Fitting a nanobody to a helical surface of a Giardia phosphatase

A protein surface that mixes hydrophobic and charged side chains poses an awkward problem: a binder must cover the nonpolar groups without stripping water from charges that it leaves unpartnered. The helical site considered here, on a dual-specificity protein phosphatase from Giardia intestinalis, was such a surface.

Target sequence: MGINFNEVLSGLYIGNVRSRNYDSSPENCKTCISVGVYDMGKPRWASNYYFYKLLDRQDVSYEVMHTIVFSAAEVIDKCVSRGVLVHCGVGVSRSALVVIGYLMIKKNMSFPDAYALLRSRRSCINPNDGFVEFLKILDAQLTNERRTFLTSQLAKADVNYEDLDIRDSTNAV

Starting nanobody sequence: QLQLVESGGGLVQAGGSMRLSCAASRNIYFFAMGWHRQAPGKQRELVAKIFSILKSYADSVKGRFTISRDNTKNTVYLQMNSLKVEDTAVYYCAAYNVILGLEYWGQGTQVTVSS

Folding the sequences together gives this model.
Amino acid sequence: MGINFNEVLSGLYIGNVRSRNYDSSPENCKTCISVGVYDMGKPRWASNYYFYKLLDRQDVSYEVMHTIVFSAAEVIDKCVSRGVLVHCGVGVSRSALVVIGYLMIKKNMSFPDAYALLRSRRSCINPNDGFVEFLKILDAQLTNERRTFLTSQLAKADVNYEDLDIRDSTNAV
Amino acid sequence: QLQLVESGGGLVQAGGSMRLSCAASRNIYFFAMGWHRQAPGKQRELVAKIFSILKSYADSVKGRFTISRDNTKNTVYLQMNSLKVEDTAVYYCAAYNVILGLEYWGQGTQVTVSS
Repeated sequence: MGINFNEVLSGLYIGNVRSRNYDSSPENCKTCISVGVYDMGKPRWASNYYFYKLLDRQDVSYEVMHTIVFSAAEVIDKCVSRGVLVHCGVGVSRSALVVIGYLMIKKNMSFPDAYALLRSRRSCINPNDGFVEFLKILDAQLTNERRTFLTSQLAKADVNYEDLDIRDSTNAV
Repeated sequence: QLQLVESGGGLVQAGGSMRLSCAASRNIYFFAMGWHRQAPGKQRELVAKIFSILKSYADSVKGRFTISRDNTKNTVYLQMNSLKVEDTAVYYCAAYNVILGLEYWGQGTQVTVSS
């Protein structure tokens, strides 16, 4: 029958609600991200647990999807080396939104490429049309932000090679 | 790429109120914004942060401090009420570009709370 979870990248899993059960969870996984209607609590096997309330509806506001996707992407990126399961009820729509968003934001993938990768690992994924529309808009926004940054860096390099070589003036915390 | 300028600091008596402002040089839509503080001889600590509709606060300031943002002015605020001598510190505005993974810091503004 259907598979409860699939590995998308090393340490990143996507699944249905059964994939959070001890007998059916990914081995060597320490973080559980639950995307759904009700907070079912931390599964016993998880060291870290995050719940995002999200209805599987086409009319979820852009602001809600934006908040959830970026917040979850940060969690995944910090935790994936020790295993992260992202699950929803069926493992088709809400968890797909989150995982595709992570791939686009943190792995610098376009929406078509991220979708194709996820579908190649879990063939049943089918995020609802509202989530797909959000991800397409997000794809354009990410592309624009990255292009603008790159153009800015090239302009600086053309004008101030010595500042790049002499000063490490950015102390990112 | 992003410059942050804090304002609003100064001297205030305990129990008083003060609002800090942080003006950004561009829109802050894709930025997680925050306030940190550093008291003399202490490590810098997170006070409050905001991203989209999500806000969070250090336990020591919950109920007294409120973070907010005005995207049309590219500005983040920290409203500080019921101030205590322990709140005396240099307050820094910080920004994290959630797309590019880059962090930016302001130069800080001094807040001094006298008893």

Residues were numbered sequentially along each chain, not by an antibody convention. All structures and outcomes came from prediction rather than measurement. Each variant was made from, and compared with, the best design up to that point, called the reference.

With Leu100→Glu in the nanobody's CDR3 loop, the modelled interaction got weaker. The leucine had rested against target Glu145, Arg146 and Phe149, whereas the variant could not be placed reliably. A carboxylate was probably ill suited to lying between an aromatic ring and another acid, even with an arginine nearby.

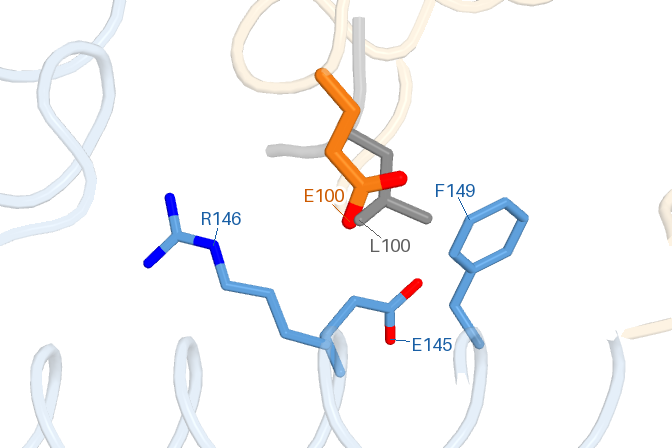
Leu100→Glu is overlaid on the reference pose, with the old side chain gray, the new one orange, and target Glu145, Arg146 and Phe149 blue. Dashes in these pictures mark polar contacts in a single prediction; the text follows the consensus of the predictions, so the two can differ.

Arg26→Gly, in CDR1, scored below the reference. The arginine had formed a salt bridge with target Glu145, and without it the binding geometry was uncertain. The charge pair may have helped position the loop.

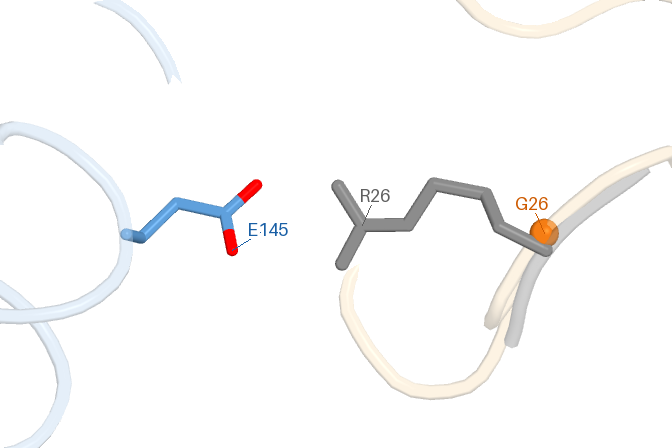
Arg26→Gly is superimposed on the reference pose beside target Glu145.

The CDR2 replacement Phe51→Tyr brought a predicted loss. Phenylalanine had lain against target His66 and Phe70, and no dependable arrangement emerged for tyrosine. Since the two differ only by a hydroxyl, the site seemed to lack either room or a partner for that group.

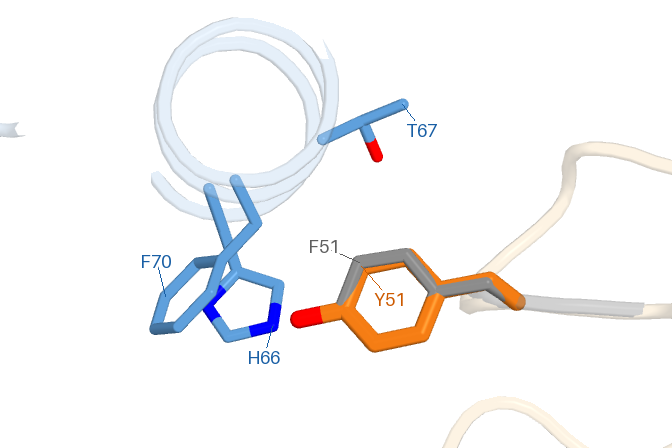
Phe51→Tyr is overlaid on the reference pose near target His66, Thr67 and Phe70.

Leu100→Gly was disfavored by the calculation. It removed the side chain that had met target Glu145, Arg146 and Phe149, and left the complex poorly defined. Glycine adds no charge, so lost nonpolar surface offered a common explanation for this result and the one with glutamate.

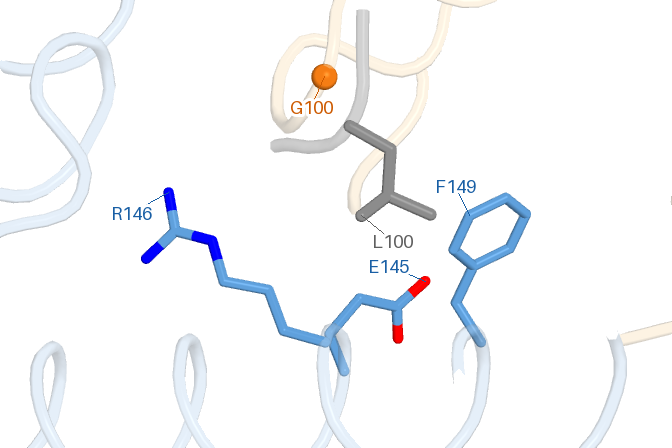
Leu100→Gly is set onto the reference pose with target Glu145, Arg146 and Phe149.

Phe51→Arg weakened the modelled interaction. The ring's contacts with target His66 and Phe70 gave way to an uncertain placement. Arginine can stack on aromatic groups, but its flexible, charged side chain was apparently a poor substitute here.

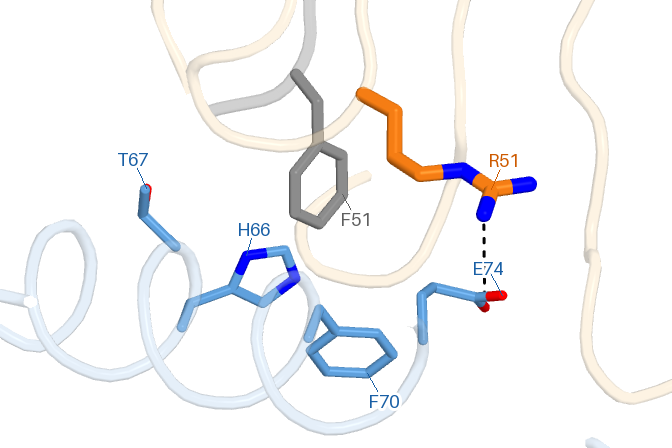
Phe51→Arg is shown with target His66, Thr67, Phe70 and Glu74.

The CDR3 variant Val98→Lys scored below the reference. Valine had touched target Phe70, while the lysine variant had no trustworthy orientation. The cost of drawing a charged amine out of water beside that ring was a plausible cause.

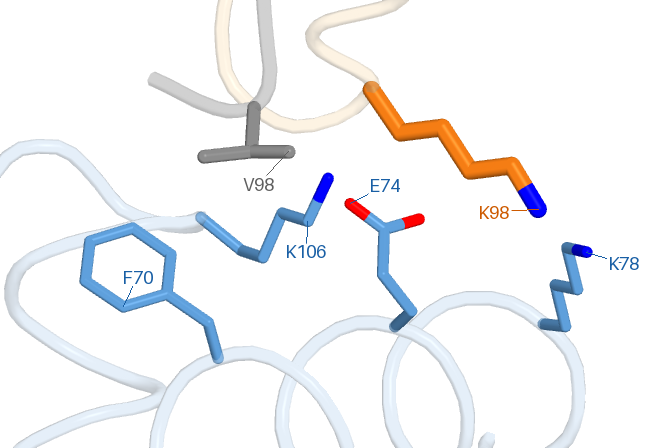
Val98→Lys is overlaid on the reference pose near target Phe70, Glu74, Lys78 and Lys106.

Leu100→Ile scored about level with the reference and was not retained. Isoleucine kept the contact with target Phe149 but not those with Glu145 and Arg146, while nanobody Phe30 picked up a contact with Glu145. Set beside the glutamate and glycine variants, this suggested that position 100 chiefly supplied hydrophobic cover for Phe149.

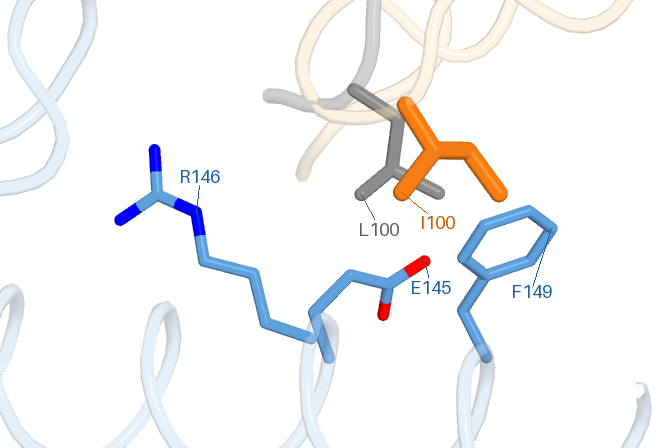
Leu100→Ile is shown with target Glu145, Arg146 and Phe149.

Ile53→Leu, in CDR2, produced a large predicted gain and became the new reference. Isoleucine had contacted target Glu63 and Thr67; leucine kept both, reached Val64, and made a backbone hydrogen bond to Thr67. Next door, nanobody Ser52 gained hydrogen bonds to target His66 and the Glu63 backbone. Farther off, nanobody Phe30 met target Glu145, and nanobody Leu100 parted from target Arg146. Leucine branches one carbon farther from the main chain than its isomer does, which may have let the loop settle more closely against the helix.

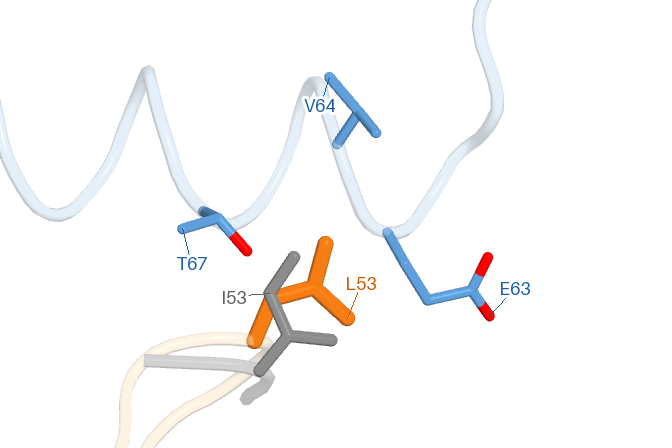
Ile53→Leu is shown with target Glu63, Val64 and Thr67.

On this Leu53 background, Phe30→His in CDR1 made the modelled interaction much weaker. The phenyl ring had been nestled among target Phe70, Leu138, Gln141, Leu142 and Glu145, and the variant could not be positioned with confidence. A smaller, more polar imidazole probably matched the nonpolar parts of these residues poorly.

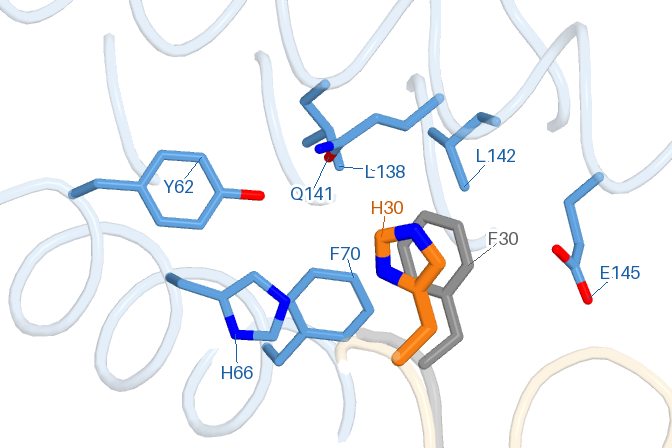
Phe30→His is overlaid on the reference pose among target residues including Phe70, Leu138, Gln141 and Leu142.

Phe51→Ser scored far below the reference. Serine lacked the bulk that had covered target His66 and Phe70, and no well-defined complex resulted. Crowding alone was therefore unlikely to explain the losses at this position; the nonpolar ring itself appeared to matter.

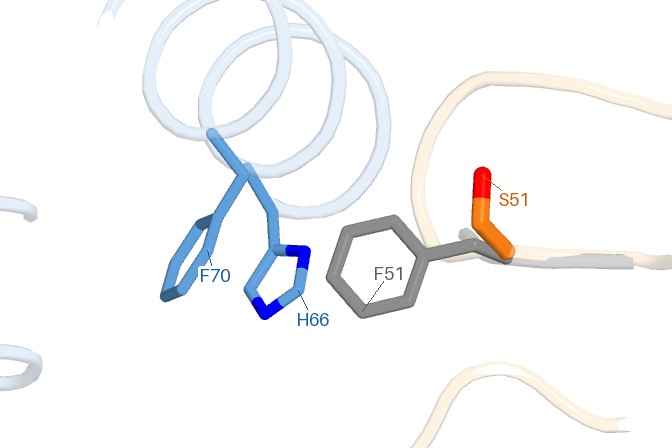
Phe51→Ser is superimposed on the reference pose beside target His66 and Phe70.

The calculation strongly disfavored Tyr29→Arg in CDR1. Tyrosine had leaned on target Gln141 and made a backbone hydrogen bond to target His66, but the variant's placement was unreliable. Arginine has the same backbone groups, so the aromatic side chain may have helped hold them in position.

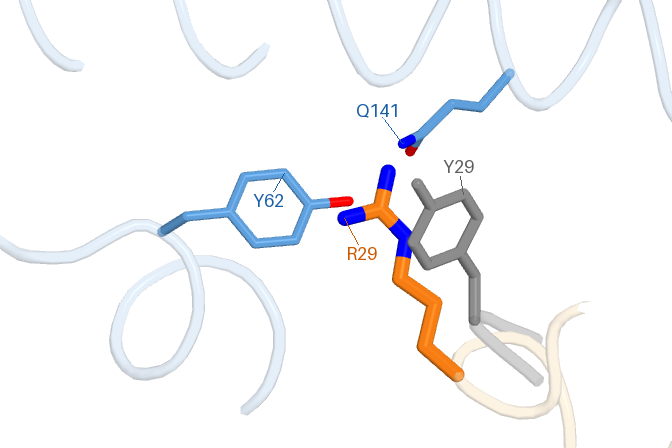
Tyr29→Arg is overlaid on the reference pose near target Tyr62 and Gln141.

Arg26→Leu gave a large predicted loss. The salt bridge to target Glu145 disappeared, leucine found no lasting partner, and the nanobody shifted on the surface. Its Tyr29 lost the backbone hydrogen bond to target His66, and its Phe30 separated from target Leu138 and Leu142. The arginine thus seemed to support contacts farther along CDR1.

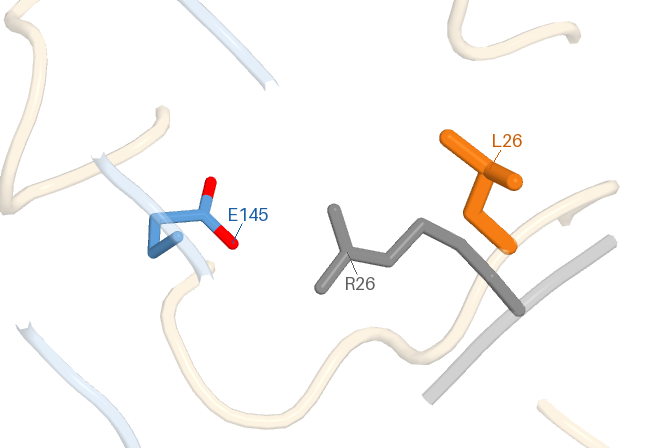
Arg26→Leu is shown with target Glu145.

Arg26→Gly, now made alongside Leu53, scored far below the reference. Glycine made no persistent contact in place of the bridge to target Glu145, and nanobody Tyr29 and Phe30 suffered the same losses as with leucine. Similar damage from such different replacements pointed to the missing arginine as the likely cause.

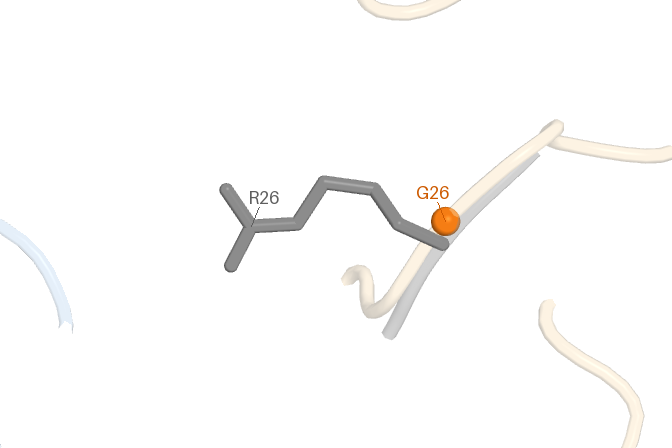
Arg26→Gly is shown with the reference nanobody laid onto the variant's pose and no target residue near enough to draw.

With Asn97→Lys in CDR3, the modelled interaction became much weaker. Asparagine had hydrogen-bonded to target Glu145. Lysine might have been expected to pair with that acid, yet no credible arrangement was found, suggesting that the short amide's geometry counted for more than an opposite charge.

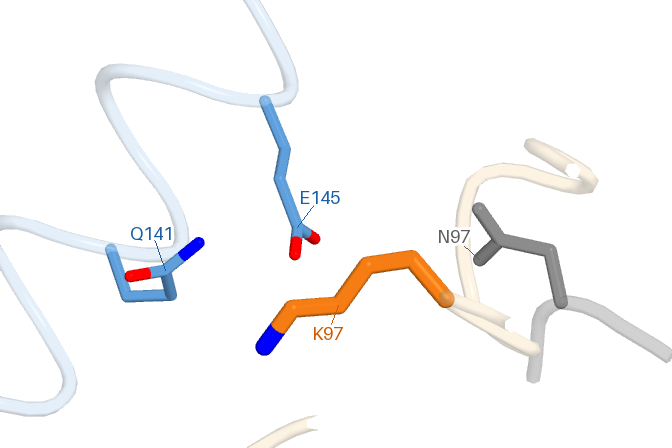
Asn97→Lys is shown with target Gln141 and Glu145.

Leu54→Asn, in CDR2, left the predicted interaction essentially unchanged and was not carried forward. Leucine had pressed against target Thr67, whereas asparagine only grazed it, and nanobody Ser52 lost a hydrogen bond to the Thr67 backbone. The contacts did not explain why these losses cost so little.

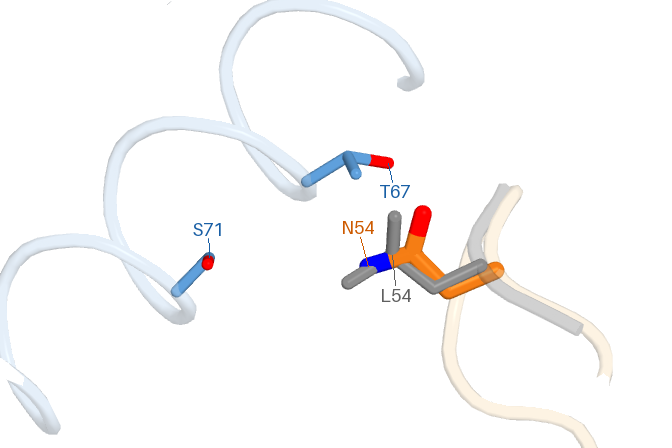
Leu54→Asn is shown with target Thr67 and Ser71.

A large predicted loss followed Phe30→Tyr. The original ring's packing among target Phe70, Leu138, Gln141, Leu142 and Glu145 gave way to an ill-defined complex. As with histidine, aromatic character was not enough, and this enclosed position appeared to resist a polar group or a change of shape.

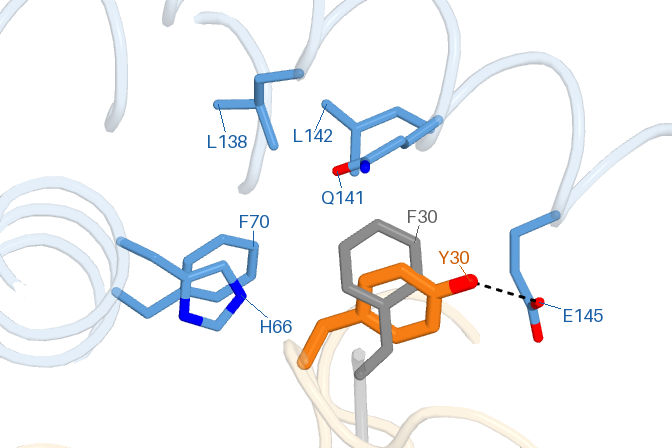
Phe30→Tyr is shown with target His66, Phe70, Leu138, Gln141, Leu142 and Glu145.

Val98→Leu was favored by the calculation and joined Leu53 in the reference. The longer side chain kept valine's contact with target Phe70 and extended to Glu74. Nanobody Phe30, Ile99 and Leu100 gained contacts with target His66, Glu145 and Arg146, respectively. In exchange, nanobody Tyr29 left target Gln141, and Phe30 left target Leu138 and Leu142. Given the earlier loss with lysine, the benefit probably came from added reach without added charge, though the surrounding adjustments may have contributed.

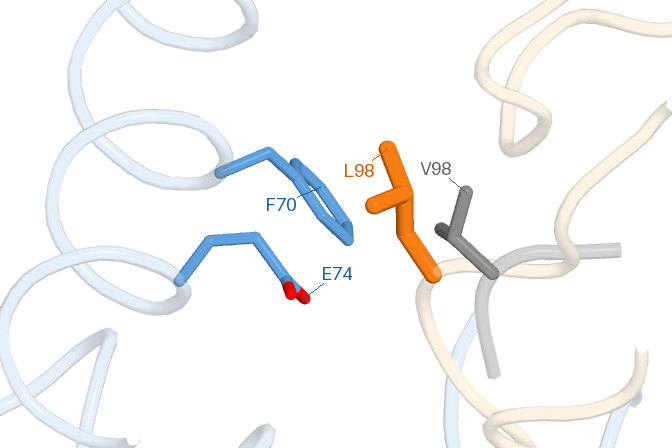
Val98→Leu is shown with target Phe70 and Glu74.

Phe51→Glu scored far below this updated reference. Phenylalanine had covered target His66, Thr67 and Phe70, and the variant could not be located reliably on the target. Like tyrosine, arginine and serine, glutamate brought polarity to a position that seemed to call for a plain hydrocarbon ring.

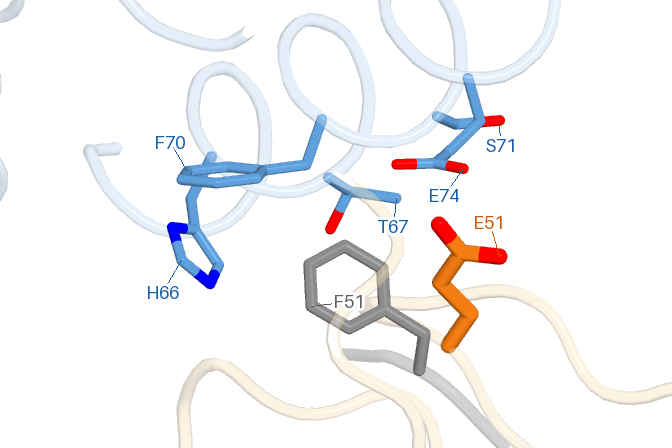
Phe51→Glu is overlaid on the reference pose near target His66, Thr67, Phe70, Ser71 and Glu74.

The best design overall was Ile53→Leu/Val98→Leu, which scored far above the starting nanobody and had a confidently predicted interface.

Its sequence was: QLQLVESGGGLVQAGGSMRLSCAASRNIYFFAMGWHRQAPGKQRELVAKIFSLLKSYADSVKGRFTISRDNTKNTVYLQMNSLKVEDTAVYYCAAYNLILGLEYWGQGTQVTVSS

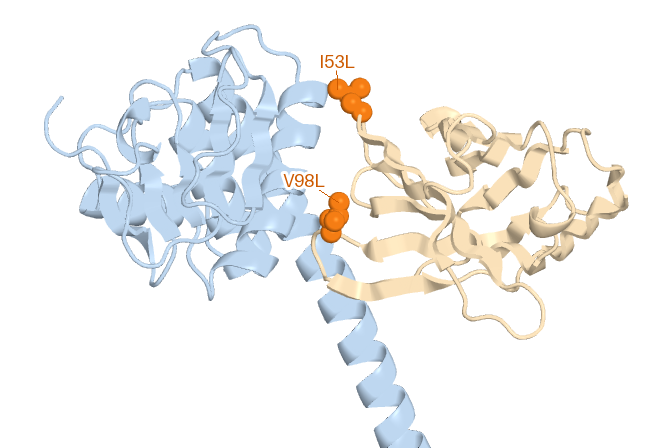
The whole final complex is shown with the target pale blue, the nanobody pale orange, and the side chains from Ile53→Leu/Val98→Leu as orange spheres.

For this target, the predictions favored a closely fitted hydrophobic center with specific polar partners beside it. Nanobody Phe30 and Phe51 covered target His66 and Phe70, and tyrosine was preferred to arginine at neighboring position 29. Leucine outscored the β-branched starting residues at nanobody position 53, against target Glu63, Val64 and Thr67, and at position 98, against target Phe70 and Glu74. Either leucine or isoleucine served at position 100 beside target Phe149. Nanobody Ser52, Ile99 and Leu102 also lined the interface but were never varied, while position 54 tolerated asparagine.

At target Glu145, the calculation favored keeping both the salt bridge from nanobody Arg26 and the hydrogen bond from nanobody Asn97. The changes it weighed against were removing that arginine, exchanging the asparagine for lysine, deleting the side chain at position 100, and putting polar or charged groups at positions 30, 51, 98 or 100. On either phenylalanine, even one added hydroxyl brought a predicted loss.